A leucine on one of the target's helices lies at the centre of this binding site, ringed by nanobody side chains. The target is a GreA/GreB family elongation factor from Verrucomicrobiaceae. Every structure and binding effect described here comes from computation rather than measurement.

Target sequence: MNSPLLSEADLARLESIHDLTSPPPQPSHEQRLALAGYLAFAAATDDPSSLDLRVGFGDEVILLSPSDATDDFRLRIVMPHEADPAEGRISVLAPVSLAVLGHEKGRVVSWQANGAMRQMRIAEVRKQREASLAPLSS

Starting nanobody: QVQLQESGGGLVQAGGSLRLSCAASGTIDSIRATGWYRQAPGKERELVAGIASNGRTFYADSVKSRFTISRDNAKNTVYLQMNSLKPEDTAVYYCAAVLIVSGFIFYWGQGTQVTVSS

Structure prediction before any mutation:
């Protein structure tokens, strides 16, 4: 199972960003092409049990470096206008977000940051079932 | 690895037409989207048009209705038909491909010059 798998709602969120019908900030030119590629590869489901271990919008995600035990990254993927990096809310348009969105816990993912490839494993996915205000501090 | 080769650029008078080609070779099954970008002197590179592997197309507002992106799967080639060309379309045009392997990877062609004279 190598394709990302999304809820219908998450797919609709991505479509609105690609079609420029969501609130600003709009995707950059490169972000728009990357999102088009993601959407061509992703699948959607209306079966919630298929998504139990998959990263969706609003889920708390913990990434661990396979090569540096002190290097971890915690995030929630949100719409671009909802981004607040100080609170761990990371725009879906960020490279790390597109690398993890729709993928299963346990998968090793890679993305470019600052001219270098980063690689991490999706160590935890904590599904958002109710509104959560838990801080992302460590 | 993917190699992208642009062709079809040149000098054309305003109101004229050109068709650019972007031929892809290598591990092309991983390509999920192909785009045409352009960069005019002193300006940032901008997306002109894109086509996803599922056939979805999209365009910059500045070229909508004048430019058409298309794909010939048998030739592994993406085309940009440029009609009603204006001097402000003068730029180096680049083909770019987005691949999904273990993340998103961009490959770029070397570019082809389009010059529109008044």

Numbering runs sequentially along each chain, without an antibody scheme. The central leucine is target Leu33, touched by binder Ala33, Tyr37, Phe58, Val98 and Phe106. On one side, the binder's framework meets target His29 and Glu30, and its Arg56 pairs with target Glu15 and Asp19. On the other, CDR1 and CDR3 cover target Gly37 and Phe41.

Each step mutates the parent, meaning the best design so far. Mutations are always in the binder, and target residues are identified as such.

## Step 1: A33M and S102H

Ala33 in CDR1 rests on target Leu33, while Ser102 in CDR3 grazes target Ser110. How is the A33M/S102H variant predicted to fare against the parent?

Result: It fares far worse and is dropped. No reliable binding geometry emerges. Methionine may be too long for the space against the helix, but histidine could also be responsible.

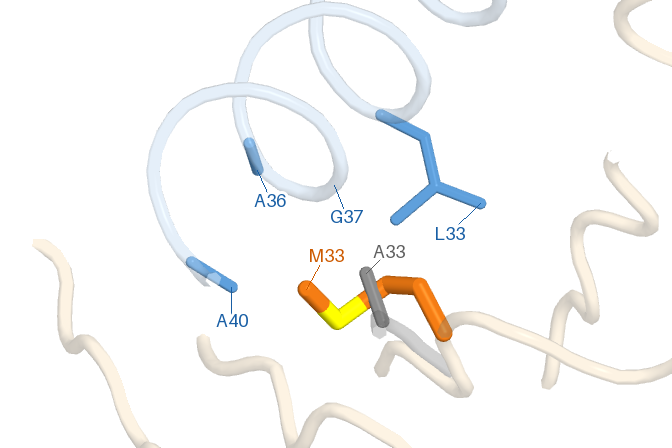
A33M near target Leu33, Ala36, Gly37 and Ala40, with the old side chain gray, the new one orange and target residues blue. The close-ups each come from a single predicted structure, whose polar contacts are dashed; the text counts only contacts that most of the models share.

## Step 2: R56H and V98Y

Arg56 in CDR2 forms salt bridges with target Glu15 and Asp19 and a hydrogen bond with target His18. Val98 in CDR3 lies against target Leu33 and Ala34. Is R56H/V98Y predicted to bind more strongly or more weakly?

Result: More weakly, so the parent stays. Tyr98 adds contact with target Gly37, but His56 only brushes target His18. Shorter and mostly uncharged, histidine gives up the salt bridges, a plausible cost.

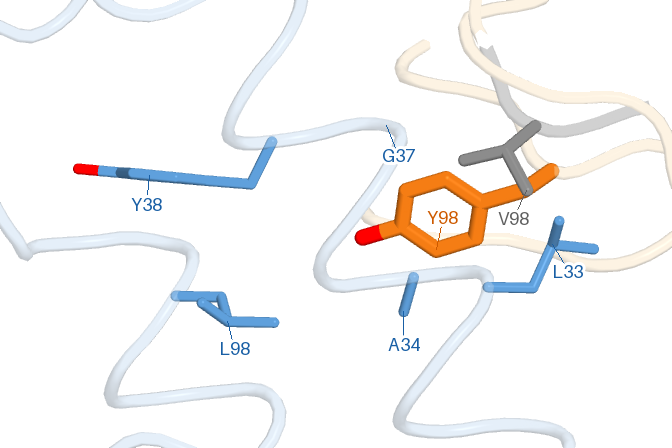
V98Y beside target Leu33, Ala34, Gly37 and Tyr38.

## Step 3: A33I and I100R

Ala33 touches target Leu33, and Ile100 in CDR3 covers target Gly37 and Phe41. Is A33I/I100R a predicted improvement or a regression?

Result: A large regression, which is discarded. Again the complex cannot be modelled with confidence. Both failures of this kind enlarge residue 33, suggesting crowding, although putting a charge on a nonpolar patch could also hurt.

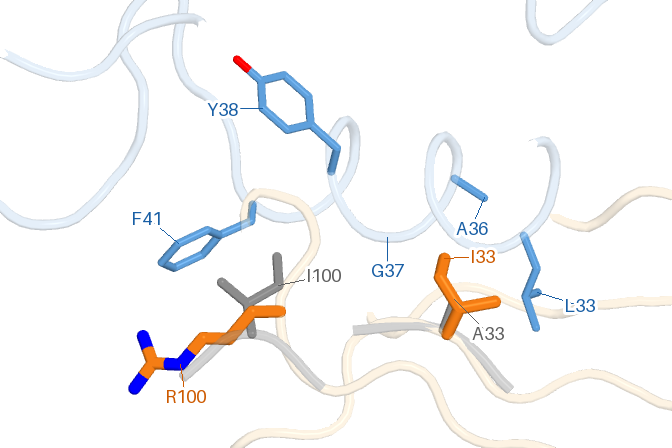
A33I and I100R laid onto the parent's pose, near target Leu33, Gly37 and Phe41.

## Step 4: R32A and I100M

Arg32 in CDR1 and Ile100 both lean on target Gly37 and Phe41. Is R32A/I100M expected to bind more or less tightly?

Result: More tightly, and it becomes the parent. Ala32 keeps both contacts, Met100 meets target Tyr38 and Phe41, and Gly103 gains a backbone hydrogen bond with target Ser110. A small side chain beside a flexible, nonpolar one may let the loops settle, though neither mutation can be credited alone.

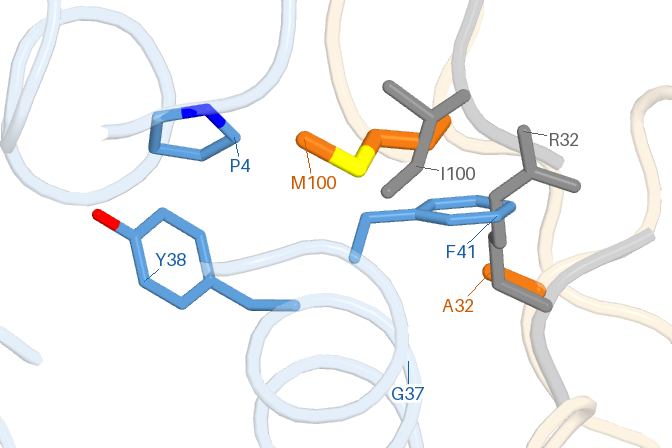
R32A and I100M around target Gly37, Tyr38 and Phe41.

## Step 5: S102A

Ser102 makes only glancing contact with target Ser110, Trp111 and Met117. Is S102A predicted to strengthen, weaken or preserve binding?

Result: It strengthens binding, by this estimate, and is carried forward. Ala102 sits against target Ser110 and Met117. Serine's hydroxyl has no steady partner here, so removing it probably makes this spot easier to bury.

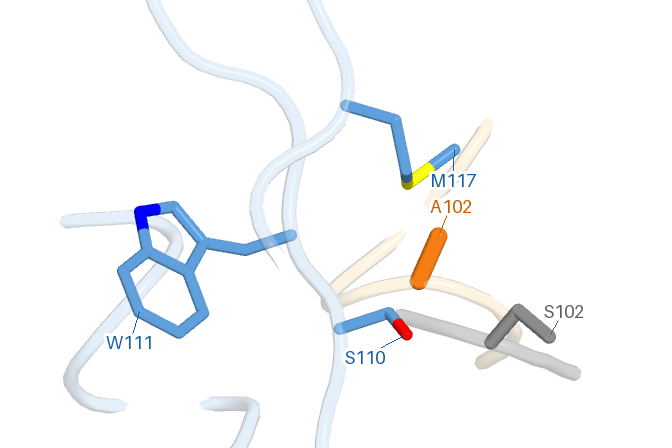
S102A next to target Ser110, Trp111 and Met117.

## Step 6: R56Y and F58W

In this parent, Arg56 pairs with target Glu15. Phe58, also in CDR2, nestles among target His18, Arg32, Leu33 and Ala36. How does R56Y/F58W fare in the prediction?

Result: Far worse, and it is set aside. Tyr56 hydrogen-bonds to target Asp19 but cannot form a salt bridge, and Trp58 loses target Arg32. The missing charge, the larger ring or both may be to blame.

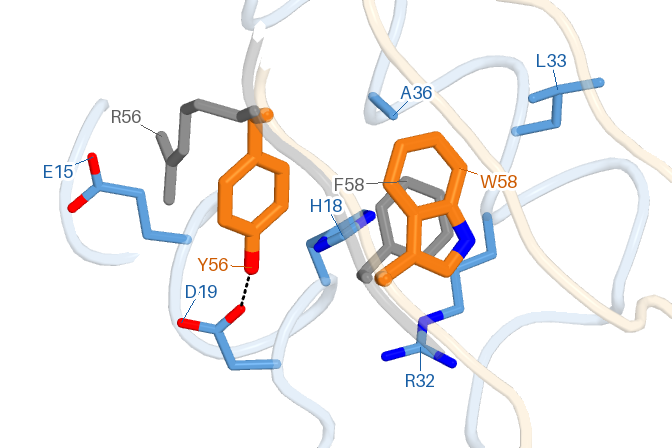
R56Y and F58W among target Glu15, His18, Asp19, Arg32 and Leu33.

## Step 7: L99T

Leu99 in CDR3 has no lasting contact with the target. Does L99T make a stronger or a weaker predicted binder?

Result: Neither; the two are about equal, and leucine stays. Thr99 also makes no steady contact, which probably explains why a smaller, more polar side chain matters so little.

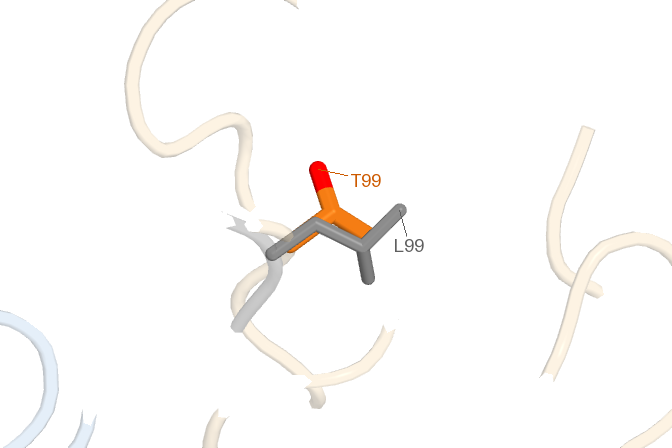
L99T, with no target residue close enough to be drawn.

## Step 8: V98I and G103S

Val98 sits on target Leu33 and Ala34, and the backbone of Gly103 bonds to that of target Ser110. Is V98I/G103S modelled as an improvement or a regression?

Result: A large regression, so neither mutation is kept. Ile98 retains valine's partners, but Ser103 loses the hydrogen bond. Binder Tyr37, Leu47 and Phe106 each lose a helix contact too. The loop may need glycine's backbone freedom, or isoleucine may wedge the surfaces apart.

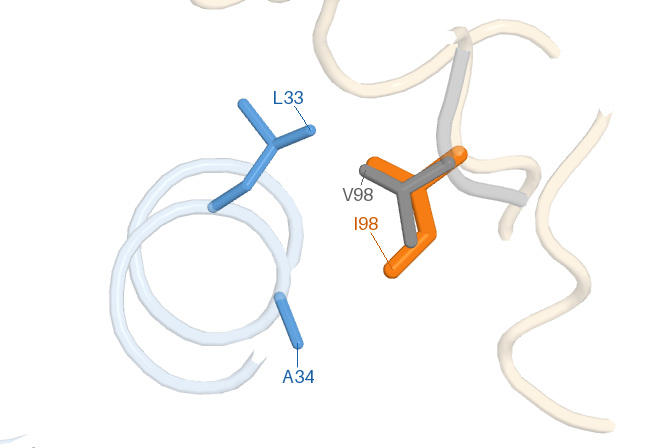
V98I against target Leu33 and Ala34.

## Step 9: A32G, F58I and F104S

Ala32 touches target Gly37 and Phe41, and Phe58 contacts target His18, Arg32, Leu33 and Ala36. Phe104 in CDR3 meets target Ala34, Pro95 and Leu98. Is A32G/F58I/F104S expected to bind more or less tightly?

Result: Much less tightly, and the parent stands. Gly32 and Ser104 hardly reach the target, and Ile58 holds only target Arg32. Binder Ile105 finds target Met117, but two framework contacts disappear. Stripping nonpolar surface from three places probably leaves too little packing.

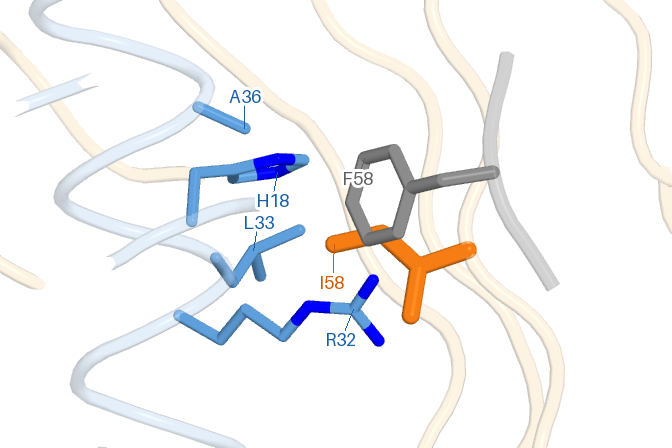
F58I near target His18, Arg32, Leu33 and Ala36.

## Step 10: T34M, S53V and V98Y

Thr34 in CDR1 skims target Leu33, Ser53 in CDR2 skims target Ala40 and Phe41, and Val98 rests on target Leu33 and Ala34. Does T34M/S53V/V98Y strengthen, weaken or preserve predicted binding?

Result: It weakens it greatly and is dropped. Val53 gains target Phe41 and binder Ile105 reaches target Met117, while Met34 adds nothing. Tyr98 loses target Leu33, and binder Leu47 loses target Arg32. Every enlargement of residue 98 accompanies a setback, hinting at limited room, but none is tested alone.

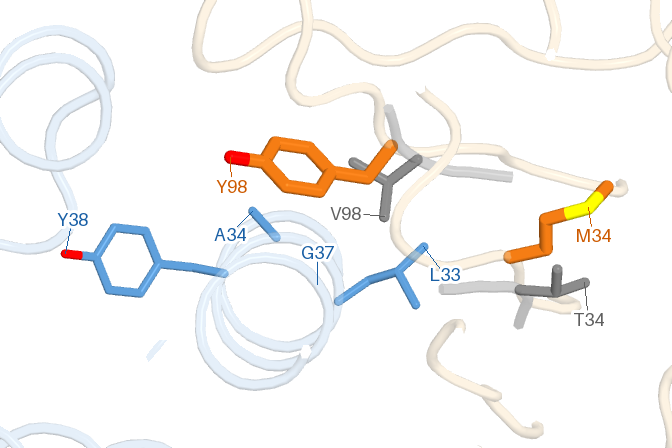
V98Y and T34M beside target Leu33, Ala34, Gly37 and Tyr38.

## Step 11: G35Y

Gly35 in CDR1 lies at the edge of contact with target Leu33. How is G35Y predicted to fare?

Result: Far worse, so glycine stays. The nanobody shifts, and Tyr35 meets target Phe41 and Gly37, hydrogen-bonding to the latter's backbone. Binder Ala33 loses target Leu33, and binder Tyr37 lets go of target His29. The ring apparently fits only by displacing the original interface.

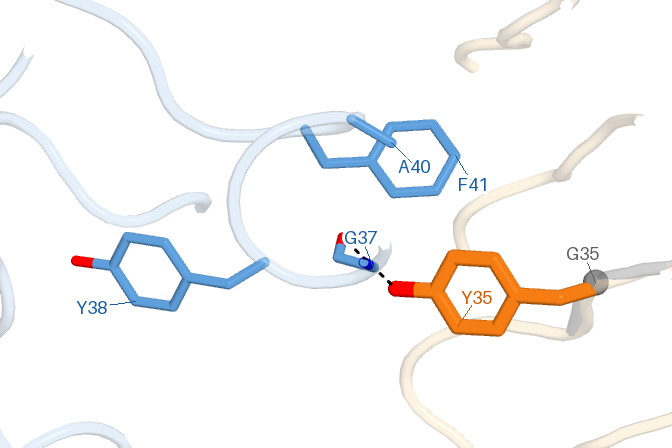
G35Y, with the old binder laid onto the new pose, near target Gly37, Tyr38, Ala40 and Phe41.

## Step 12: I28T, F104P and I105T

Ile28 in CDR1 has no steady partner. In CDR3, Phe104 meets target Ala34, Pro95 and Leu98, and Ile105 brushes target Gln112. Is I28T/F104P/I105T a stronger or a weaker predicted binder?

Result: A stronger one, and all three mutations enter the parent. Pro104 fits against target Pro95, Leu98 and Ala99, while neither threonine makes steady contact. Binder Val101 gains a backbone hydrogen bond to target Arg107, and Ala102 meets target Val109. Proline may shape the loop toward this strand while keeping nonpolar contact, but its share is not isolated.

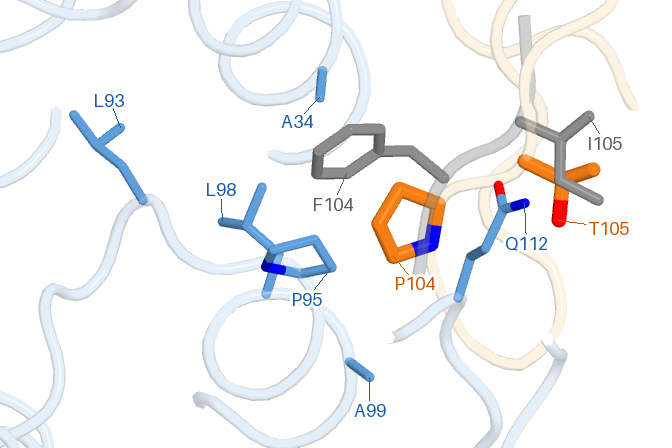
F104P and I105T near target Pro95, Leu98, Ala99 and Gln112.

## Step 13: A102T

Ala102 now lies against target Val109 and shares a backbone hydrogen bond with target Ser110. Is A102T a predicted improvement or a regression?

Result: Neither; it performs about on par, and alanine remains. Thr102 keeps both interactions and adds another hydrogen bond to target Ser110. That bond may merely repay the cost of taking a hydroxyl out of water.

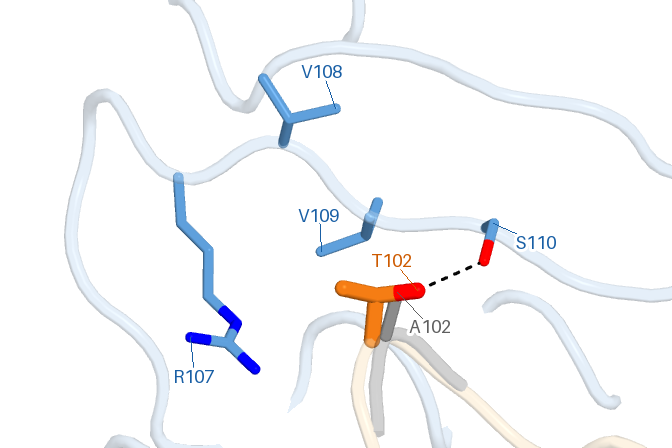
A102T along target Arg107, Val108, Val109 and Ser110.

## Step 14: A32Y and A102L

Ala32 faces target Gly37 and Phe41, while Ala102 engages target Val109 and Ser110. Is A32Y/A102L expected to bind more or less tightly?

Result: Much less tightly, and it goes no further. Tyr32 adds target Ala40, and binder Ala33 and Met100 also gain helix contacts. Leu102 keeps the backbone bond but loses target Val109. The contacts hardly explain so large a drop, though either bulky residue could strain the fit.

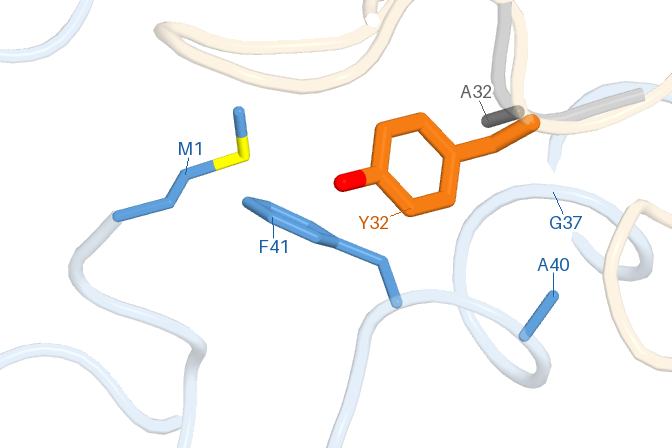
A32Y near target Gly37, Ala40 and Phe41.

## Step 15: G35S and F58Y

Gly35 grazes target Leu33, and Phe58 contacts target His18, Arg32, Leu33 and Ala36. Is G35S/F58Y predicted to strengthen, weaken or preserve binding?

Result: It weakens binding, by this estimate, and is not kept. Ser35 still only grazes target Leu33, which Tyr58 and binder Ala33 and Tyr37 all lose. Tyr58 also loses target Arg32, and binder Glu46 loses target His29. Despite small gains farther along the helix, the added hydroxyls seem to disturb the central packing.

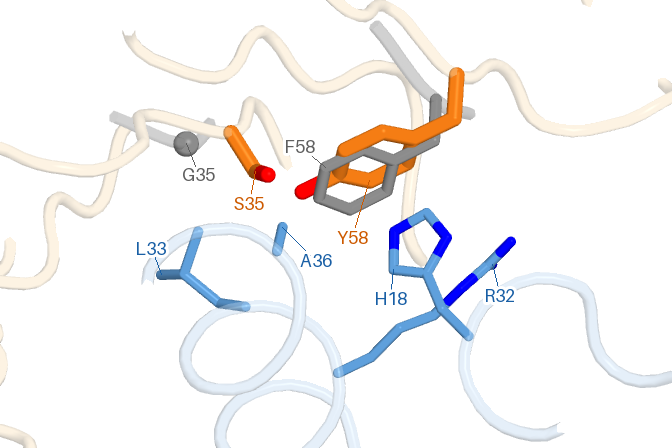
G35S and F58Y around target His18, Arg32, Leu33 and Ala36.

## Step 16: A32T

Ala32 rests on target Gly37 and Phe41. How does A32T fare in the prediction?

Result: It fares worse, so alanine is retained. Thr32 has the same partners, and the contacts give no explanation. A branched, polar side chain may suit this flat, nonpolar patch less well than a methyl group.

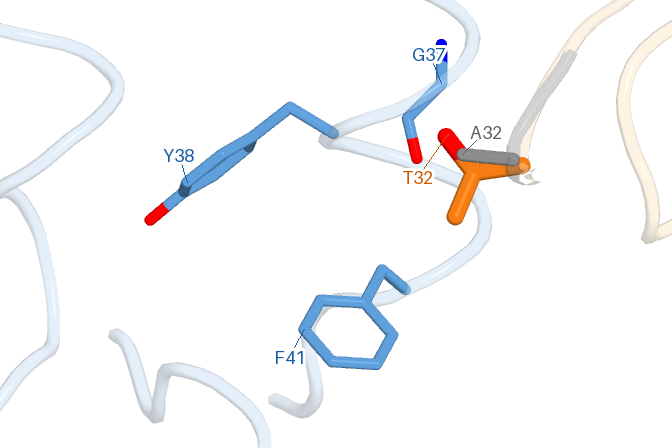
A32T facing target Gly37, Tyr38 and Phe41.

## Step 17: N54S

Asn54 in CDR2 leans on target Ala40. Does N54S give a stronger or a weaker predicted binder?

Result: A weaker one, and asparagine stays. Ser54 still touches target Ala40, but binder Leu47 loses target Arg32. The shorter side chain may subtly alter how the nanobody sits, although the link is uncertain.

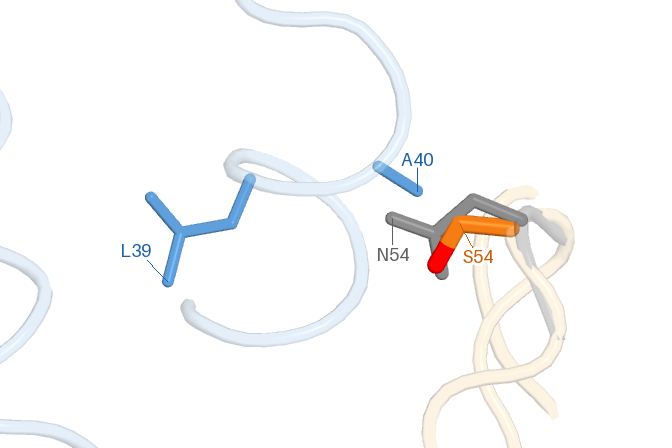
N54S beside target Leu39 and Ala40.

## What this target wants

The best design comes from step 12 and carries I28T, R32A, I100M, S102A, F104P and I105T. It is predicted to bind far better than the start, with a confidently modelled interface.

Final nanobody: QVQLQESGGGLVQAGGSLRLSCAASGTTDSIAATGWYRQAPGKERELVAGIASNGRTFYADSVKSRFTISRDNAKNTVYLQMNSLKPEDTAVYYCAAVLMVAGPTFYWGQGTQVTVSS

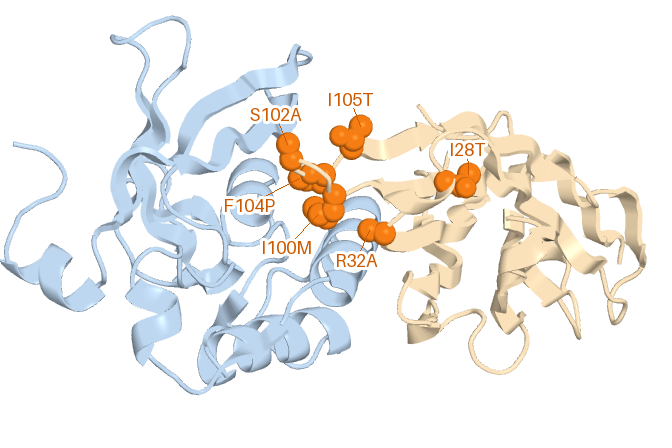
The whole final complex, with the target pale blue, the binder pale orange and side chains that differ from the start as orange spheres.

The predictions favor a snug, largely nonpolar fit around target Leu33, with binder Ala33 and Gly35 kept small, valine at 98 and phenylalanine at 58. Binder Tyr37, Glu46, Leu47, Phe106 and Trp108, never mutated here, meet the end of the helix at target His29 and Glu30. In CDR2, the favored residues are a positively charged Arg56 facing target Glu15 and Asp19, and Asn54 against target Ala40.

Over target Gly37, Tyr38 and Phe41, the predictions favor binder Ala32 with Met100. The rest of CDR3 does best with Val101 and a compact alanine or threonine at 102 bonding through their backbones to the target strand, followed by Gly103 and a Pro104 that fills the patch at target Pro95, Leu98 and Ala99. Binder position 99 tolerates threonine.

The predictions argue against adding bulk over the central helix, giving up the charge at 56 or stripping nonpolar contacts, although much of that evidence comes from combined mutations. An extra contact or hydrogen bond is no guarantee of better predicted binding, especially when the packing around target Leu33 suffers.